Mutating a nanobody against an ArnR1-like winged helix-turn-helix protein

The target is an ArnR1-like winged helix-turn-helix domain-containing protein from Archaea.

Target sequence: MDEGFILANKFRRVIFDELVSGETDIKRIWKKNRMIPRVAQRIIDEFISGGIVEKKGNTYVFTEEGKKLVETIGK

Starting nanobody, numbered sequentially along the chain: QLQLVESGGGLVQAGGSLRLSCTASGSFDEAGWFRQGPGKEREFVASISRSGGSTYYVDSVKGRFTISRDNAKNTLYLQMNSLKSEDTAVYYCAAFQFNDYDMSHHWGKGTRVTVSS

Folding the sequences together gives this model.
């Protein structure tokens, strides 16, 4: 998954930034950001398919590949 | 580009019913209703998938509100029953369109619902 895919869409960027900030609970993310729950889940599923996010129990965290992307986008 | 027009708001007594409509200028994917009460932030109310097969409701409206859609008319509905004063808000239609690289989010201008006791 490349940075252009995330940066090109406002909602992908919102979810990505929430995860960067340490938030791991998708319900808190979509409530805070006034998102439709299925849209938020769809974006998380894209990040999982793209190998940058993984599900641990009821939380979502970056993979090693995801952490590299955080450094690229954050600069 | 996708335009959304809500209708059906008004003044109703507690315990009453209203049906909101939202007509879109074209087809859409995930859709839902949000509301903003006096002095509050806009909050999620209900959502529905493109096919209509999956719906989701905030706990405070479960059993009282029903979201539905008619894709032939590009229209989203919210049937609101057993209305309470706390349901007083401006109700906003929201619709999403998806493609390979983008998803676009569209809001209507809102329709006011006032529930009097």
């Amino acid at each position: 998954m490349d940075e252009g895919f995330i940066l090109a869409n406002k909602f992908r960027r919102v979810i990505f930034d929430e995860l960067v900030s340490g938030e791991t609970d998708i319900k808190r993310i979509w409530k805070k950001n006034r998102m439709i729950p299925r849209v938020a889940q769809r974006i998380i599923d894209e990040f999982i398919s793209g190998g940058i996010v993984e599900k641990k129990g009821n939380t979502y965290v970056f993979t090693e590949e995801g952490k590299k992307l955080v450094e690229t986008i954050g600069k | 580009q996708l335009q959304l027009v809500e209708s059906g708001g008004g003044l109703v007594q507690a315990g009453g019913s209203l049906r909101l409509s939202c007509t879109a200028s074209g087809s859409f994917d995930e859709a839902g209703w949000f509301r903003q009460g006096p002095g509050k932030e806009r909050e999620f109310v209900a959502s529905i998938s493109r096919s209509g097969g999956s719906t989701y409701y905030v706990d405070s409206v479960k059993g009282r509100f029903t979201i539905s859609r008619d894709n032939a008319k590009n229209t989203l509905y919210l049937q609101m029953n057993s209305l309470k004063s706390e349901d007083t808000a401006v109700y906003y239609c929201a619709a999403f369109q998806f493609n390979d690289y983008d998803m676009s989010h569209h809001w209507g201008k809102g329709t006011r619902v006032t529930v009097s006791s």

All structures and binding effects here are computed rather than measured, so they may be mistaken.

Design 1. The first mutation is S47R, at a binder serine that only grazes target I36 and P37. Predicted binding is greatly reduced relative to the starting nanobody. The variant has no reliable modelled pose, so the reason is an inference: a long, charged arginine may not fit beside these nonpolar residues.

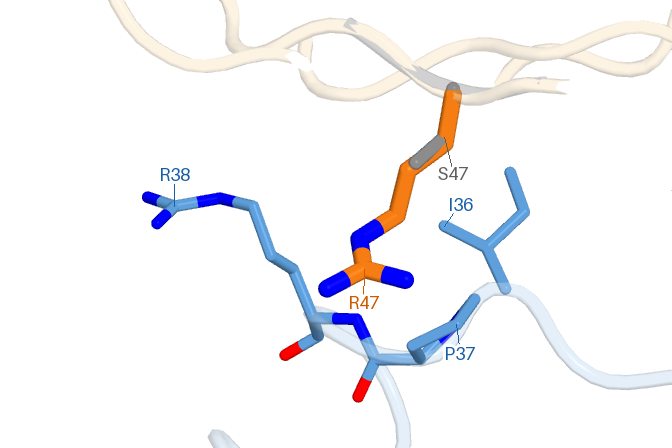
S47R laid onto the earlier design's pose, with the old side chain gray, the new one orange and target I36, P37 and R38 blue. The close-ups each come from a single predicted structure, whose polar contacts are dashed; the discussion ignores those that don't recur across predictions.

Design 2. M103E and H105R go into the starting sequence together. Binder M103 lies against target F11 and I43 and hydrogen-bonds through its backbone to N9, while binder H105 rests on F11. Predicted binding is essentially unchanged, and neither mutation is kept. E103 only brushes N9 and F11, whereas R105 holds F11 and hydrogen-bonds to the target backbone at N33 and R34. Binder F98 also picks up target V39. Gains and losses may be cancelling.

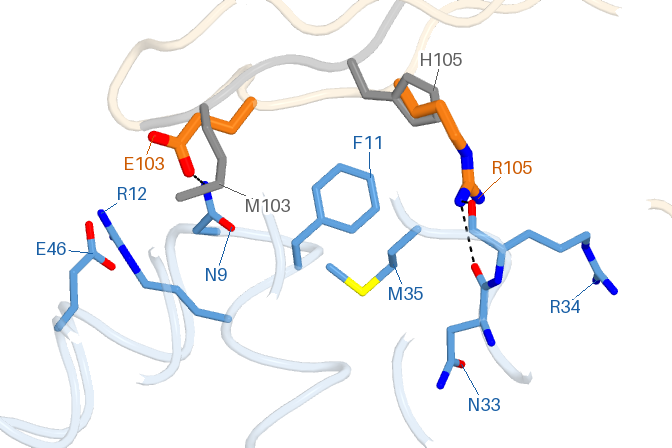
M103E and H105R, with target residues including N9, F11, N33 and R34.

Design 3. G32Y puts a tyrosine where a binder glycine makes slight contact with target I36. It comes out far behind the starting nanobody in the prediction. No dependable pose emerges, but glycine has no side chain, and a ring here plausibly needs more room than the interface offers.

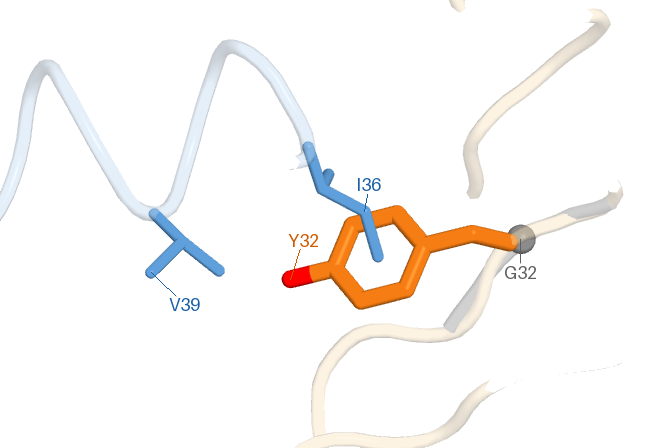
G32Y laid onto the earlier design's pose, beside target I36 and V39.

Design 4. Binder S49, which just reaches target R38, is changed by S49L. This design is predicted to bind more weakly than the start, and its placement is uncertain. A larger, nonpolar side chain may be a poor neighbor for the charged arginine, though there are no contacts to confirm that.

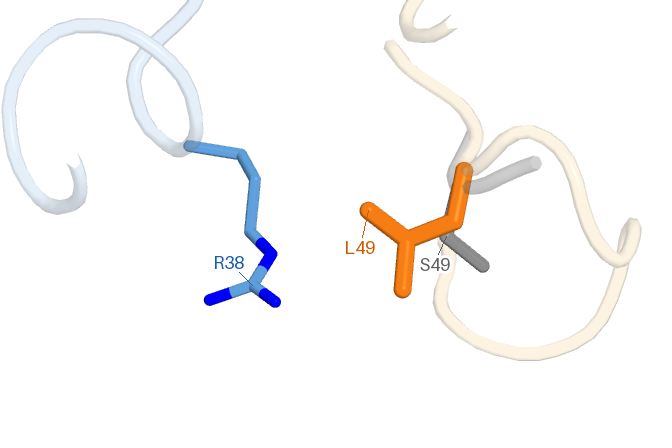
S49L next to target R38.

Design 5. E30S is paired with Y56E. Binder E30 lies against target R38 and V39 and forms a salt bridge with R38, while binder Y56 sits on target W30 and P37. Predicted affinity decreases sharply from the start, with no trustworthy pose. The pair removes both a complementary charge and an aromatic surface, and either loss could be responsible.

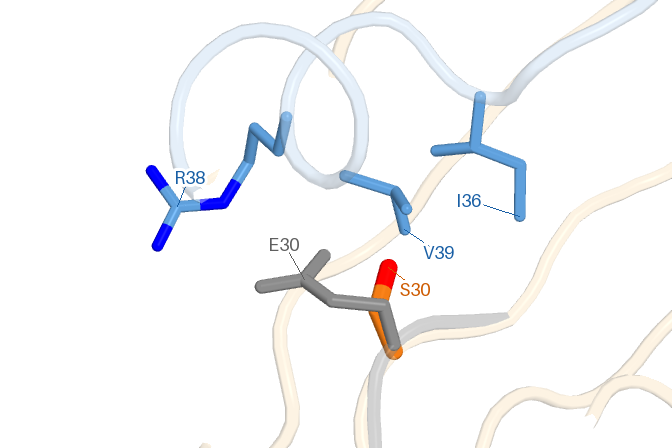
E30S overlaid on the earlier design's pose, with target I36, R38 and V39.

Design 6. S47F places an aromatic ring at the binder serine that skims target I36 and P37. Compared with the start, it is strongly disfavored by the calculation and cannot be placed with confidence. Arginine and phenylalanine differ greatly in chemistry yet fare alike here, which suggests that size is the problem.

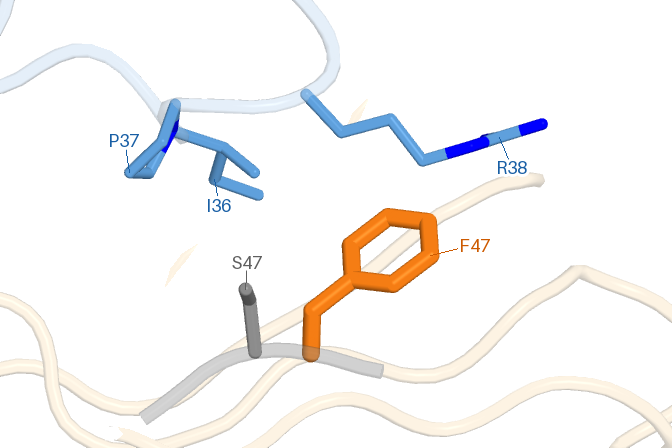
S47F near target I36, P37 and R38.

Design 7. Y56W enlarges the binder ring that rests on target W30 and P37, and D102Y replaces a binder aspartate that hydrogen-bonds to target N9. The pair is predicted to bind much more weakly than the start. Its pose is unresolved. Tryptophan may fit poorly, or the new tyrosine may disturb the loop near N9, but the effects cannot be separated.

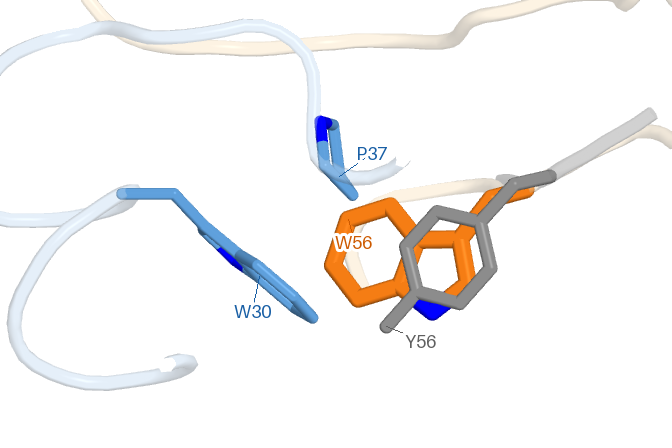
Y56W with target W30 and P37.

Design 8. F98H and H105E change two binder rings, F98 against target R42 and H105 against target F11. Predicted binding is reduced, so the starting nanobody remains the best design so far. Without a reliable pose, one can only suggest that histidine offers R42 a poorer aromatic face, or that glutamate is uncomfortable beside F11.

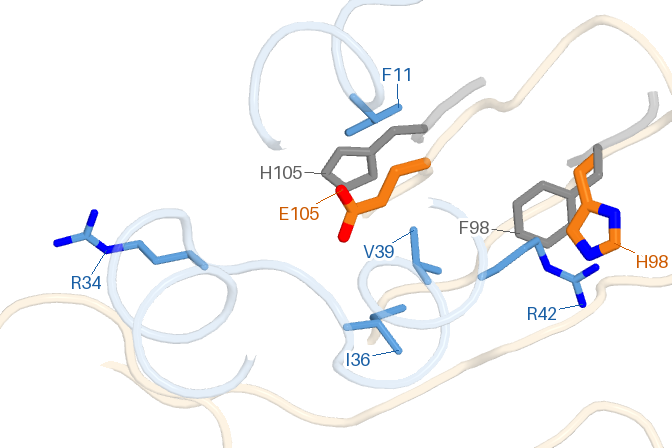
F98H and H105E, with target F11, R34, I36, V39 and R42.

Design 9. F96I swaps the binder phenylalanine touching target F11 and V39 for a smaller, branched hydrophobic residue. Predicted affinity increases, and this becomes the best design so far. I96 keeps V39 but loses F11, while binder F34 gains contact with target M35. Less bulk may let the neighboring surfaces settle together more comfortably.

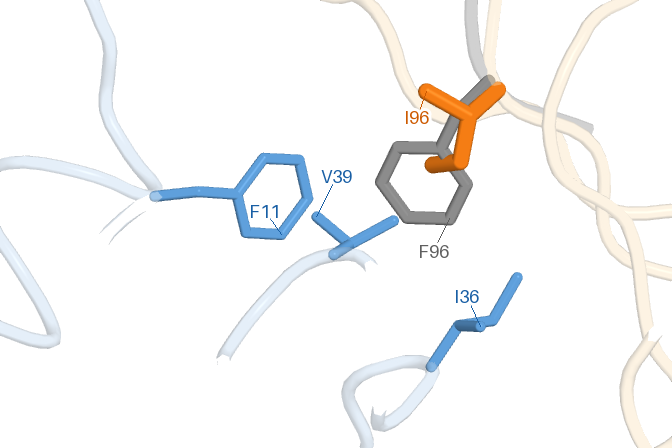
F96I among target F11, I36 and V39.

Design 10. With F96I carried forward, S104D changes a binder serine that has no consistent target contact. Predicted binding stays about the same, and the mutation is not kept. D104 does reach target K10 and forms a salt bridge with it. The attraction may only repay the cost of taking water away from the two charges.

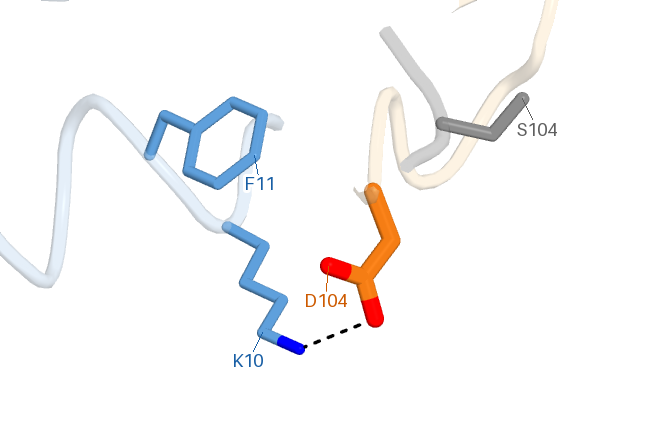
S104D with target K10 and F11, the old binder laid onto the new pose.

Design 11. Y101F and H105V are added to the F96I design. Binder Y101 contacts target F5 and A8 and hydrogen-bonds through its backbone to R12, and binder H105 leans on target F11. The variant comes out far behind in the prediction. F101 retains only a faint contact with R12, while V105 still meets F11. The lost contacts at 101 or the lost polarity at 105 could each contribute.

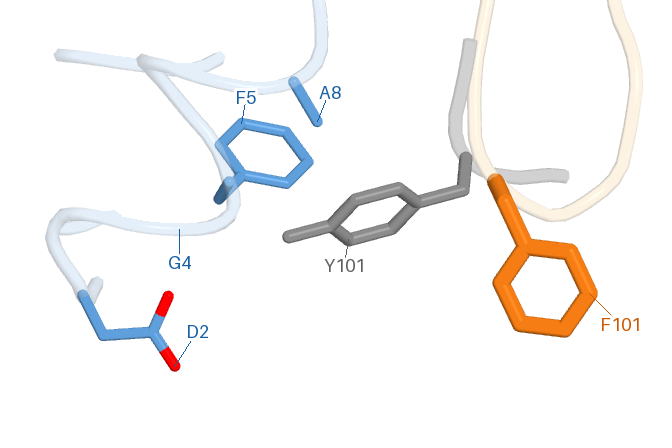
Y101F with target D2, G4, F5 and A8.

Design 12. E30N shortens and neutralizes the binder glutamate that contacts target V39 and pairs with R38. Predicted affinity decreases steeply against the F96I design, and no convincing pose is found. As a single mutation, this isolates position 30 in a way design 5 does not. The likely cause is that asparagine, like serine, lacks the charge and reach for the salt bridge.

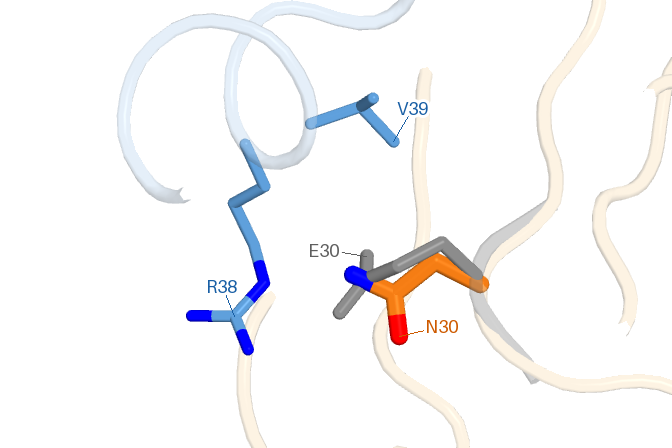
E30N superimposed on the earlier design's pose, near target R38 and V39.

Design 13. M103Y replaces a binder methionine that, in the F96I design, touches target N9 and I43 and makes a backbone hydrogen bond to N9. The two designs come out about level in the prediction, so methionine stays. Y103 contacts target N9, F11 and V39 without that hydrogen bond. Binder E30 gains target I36, and binder F34 loses target M35. This looks like an even trade at a tolerant position.

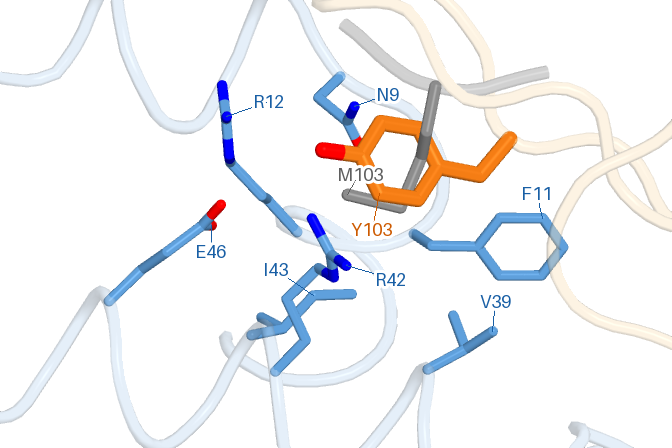
M103Y, with target residues including N9, F11, V39 and I43.

Design 14. H105N puts a small amide in place of the binder histidine resting on target F11. It is predicted to bind more tightly than the F96I design and is carried forward. N105 keeps F11 and hydrogen-bonds to the backbone of target R34. Binder I96 now reaches F11 and binder W107 meets R34, although binder F34 loses target M35. Asparagine probably has a suitable length to bond with the backbone while letting its neighbors close in.

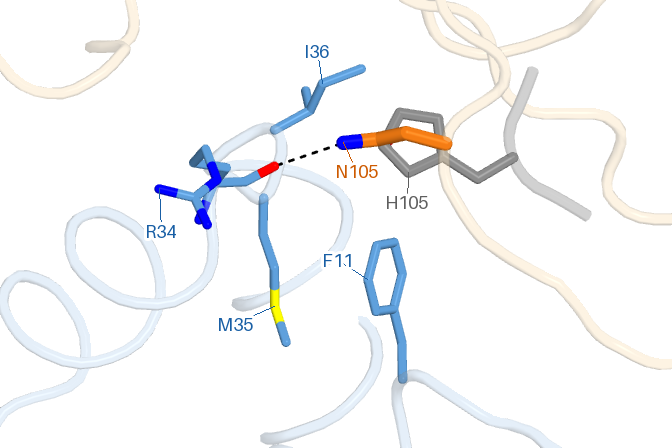
H105N beside target F11, R34, M35 and I36.

Design 15. Y101A and S104D are made on top of F96I and H105N. In that background, binder Y101 only grazes target A8 and N9, and binder S104 contacts target K10 and F11. The pair is favored by the calculation and gives a new best design so far. A101 lightly touches A8, D104 forms a salt bridge with K10, and binder M103 gains F11. Trimming the tyrosine may help the loop settle, but neither mutation can take the credit: Y101A is never tested alone, and S104D alone is neutral in an earlier background.

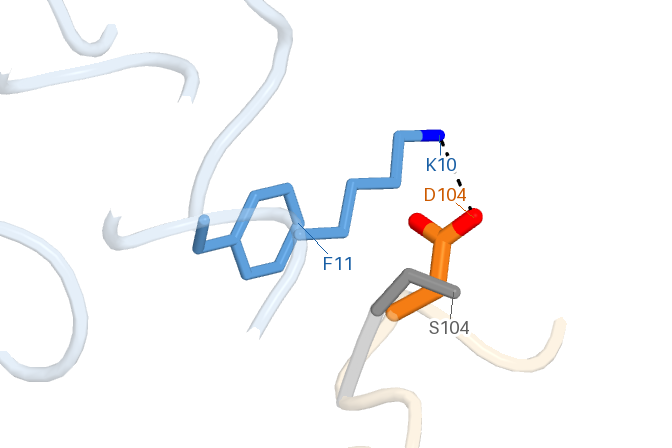
S104D next to target K10 and F11.

Design 16. S49D and D104Y are applied to design 15. Binder S49 sits at the edge of target R38, and binder D104 makes the salt bridge with target K10. Predicted binding is greatly reduced, and both mutations are dropped. The pose is too uncertain to read contacts from. Tyrosine cannot keep the charge pair, and aspartate at 49 might compete with binder E30 near R38, so either could matter.

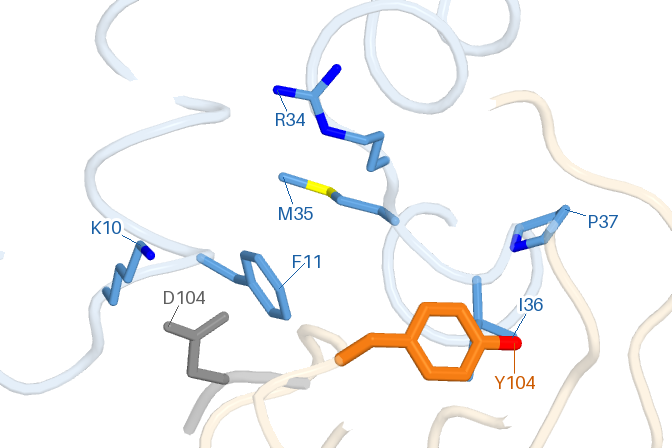
D104Y laid onto the earlier design's pose, with target residues including K10, F11 and R34.

Design 17. N105L, also made from design 15, replaces the binder asparagine that touches target F11 and bonds to the R34 backbone. It is predicted to bind far more weakly and is not kept. L105 loses both interactions and lies against target I36 instead. Leucine is close to asparagine in size, but its side chain cannot hydrogen-bond, which points to polarity as the useful feature here.

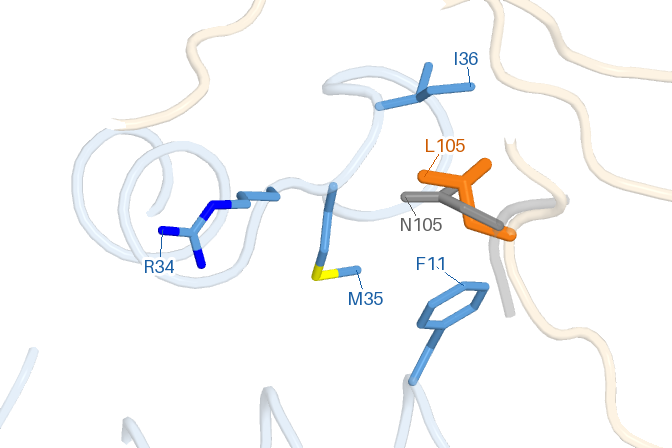
N105L with target F11, R34, M35 and I36.

The best design overall is design 15, carrying F96I, Y101A, S104D and H105N. It comes out far ahead of the starting nanobody in the prediction, and its interface is modelled with confidence.

Final sequence: QLQLVESGGGLVQAGGSLRLSCTASGSFDEAGWFRQGPGKEREFVASISRSGGSTYYVDSVKGRFTISRDNAKNTLYLQMNSLKSEDTAVYYCAAIQFNDADMDNHWGKGTRVTVSS

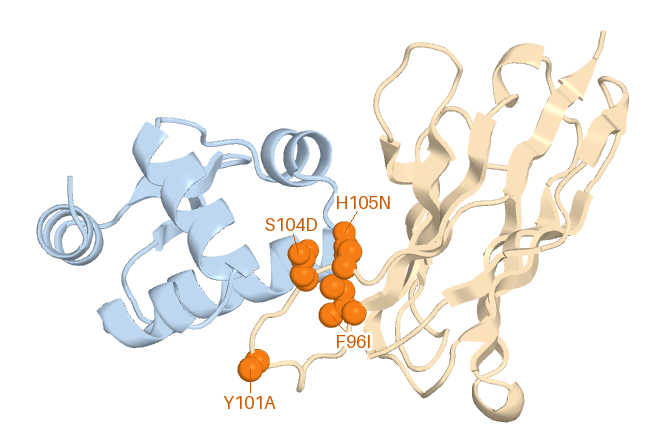
The whole final complex, with the target pale blue, the binder pale orange and the side chains that differ from the start as orange spheres.

Against this target, the predictions favor a hydrophobic contact surface supported by acidic side chains. Binder F44 and Y56 cover target W30 and P37, binder F34 meets target R34 and I36, and binder F98 lies against target R42. Binder R42 and W107 also contact target R34. At binder position 96, facing target F11 and V39, isoleucine is preferred to phenylalanine. Of the acidic residues, binder E30 opposite target R38 has the clearest support, while the benefit of binder D104 opposite target K10 is less certain.

In the binder's long loop, the calculation favors asparagine at 105, where it can touch target F11 and hydrogen-bond to the R34 backbone. Position 103 accepts methionine or tyrosine against target N9 and F11, and 101 can be alanine, at least alongside D104. The changes to avoid, by these predictions, are added bulk at binder G32, S47 and S49, loss of the glutamate at 30, and an aliphatic side chain at 105. Y56 and F98 are also best left alone, although their replacements are disfavored only as parts of double mutations.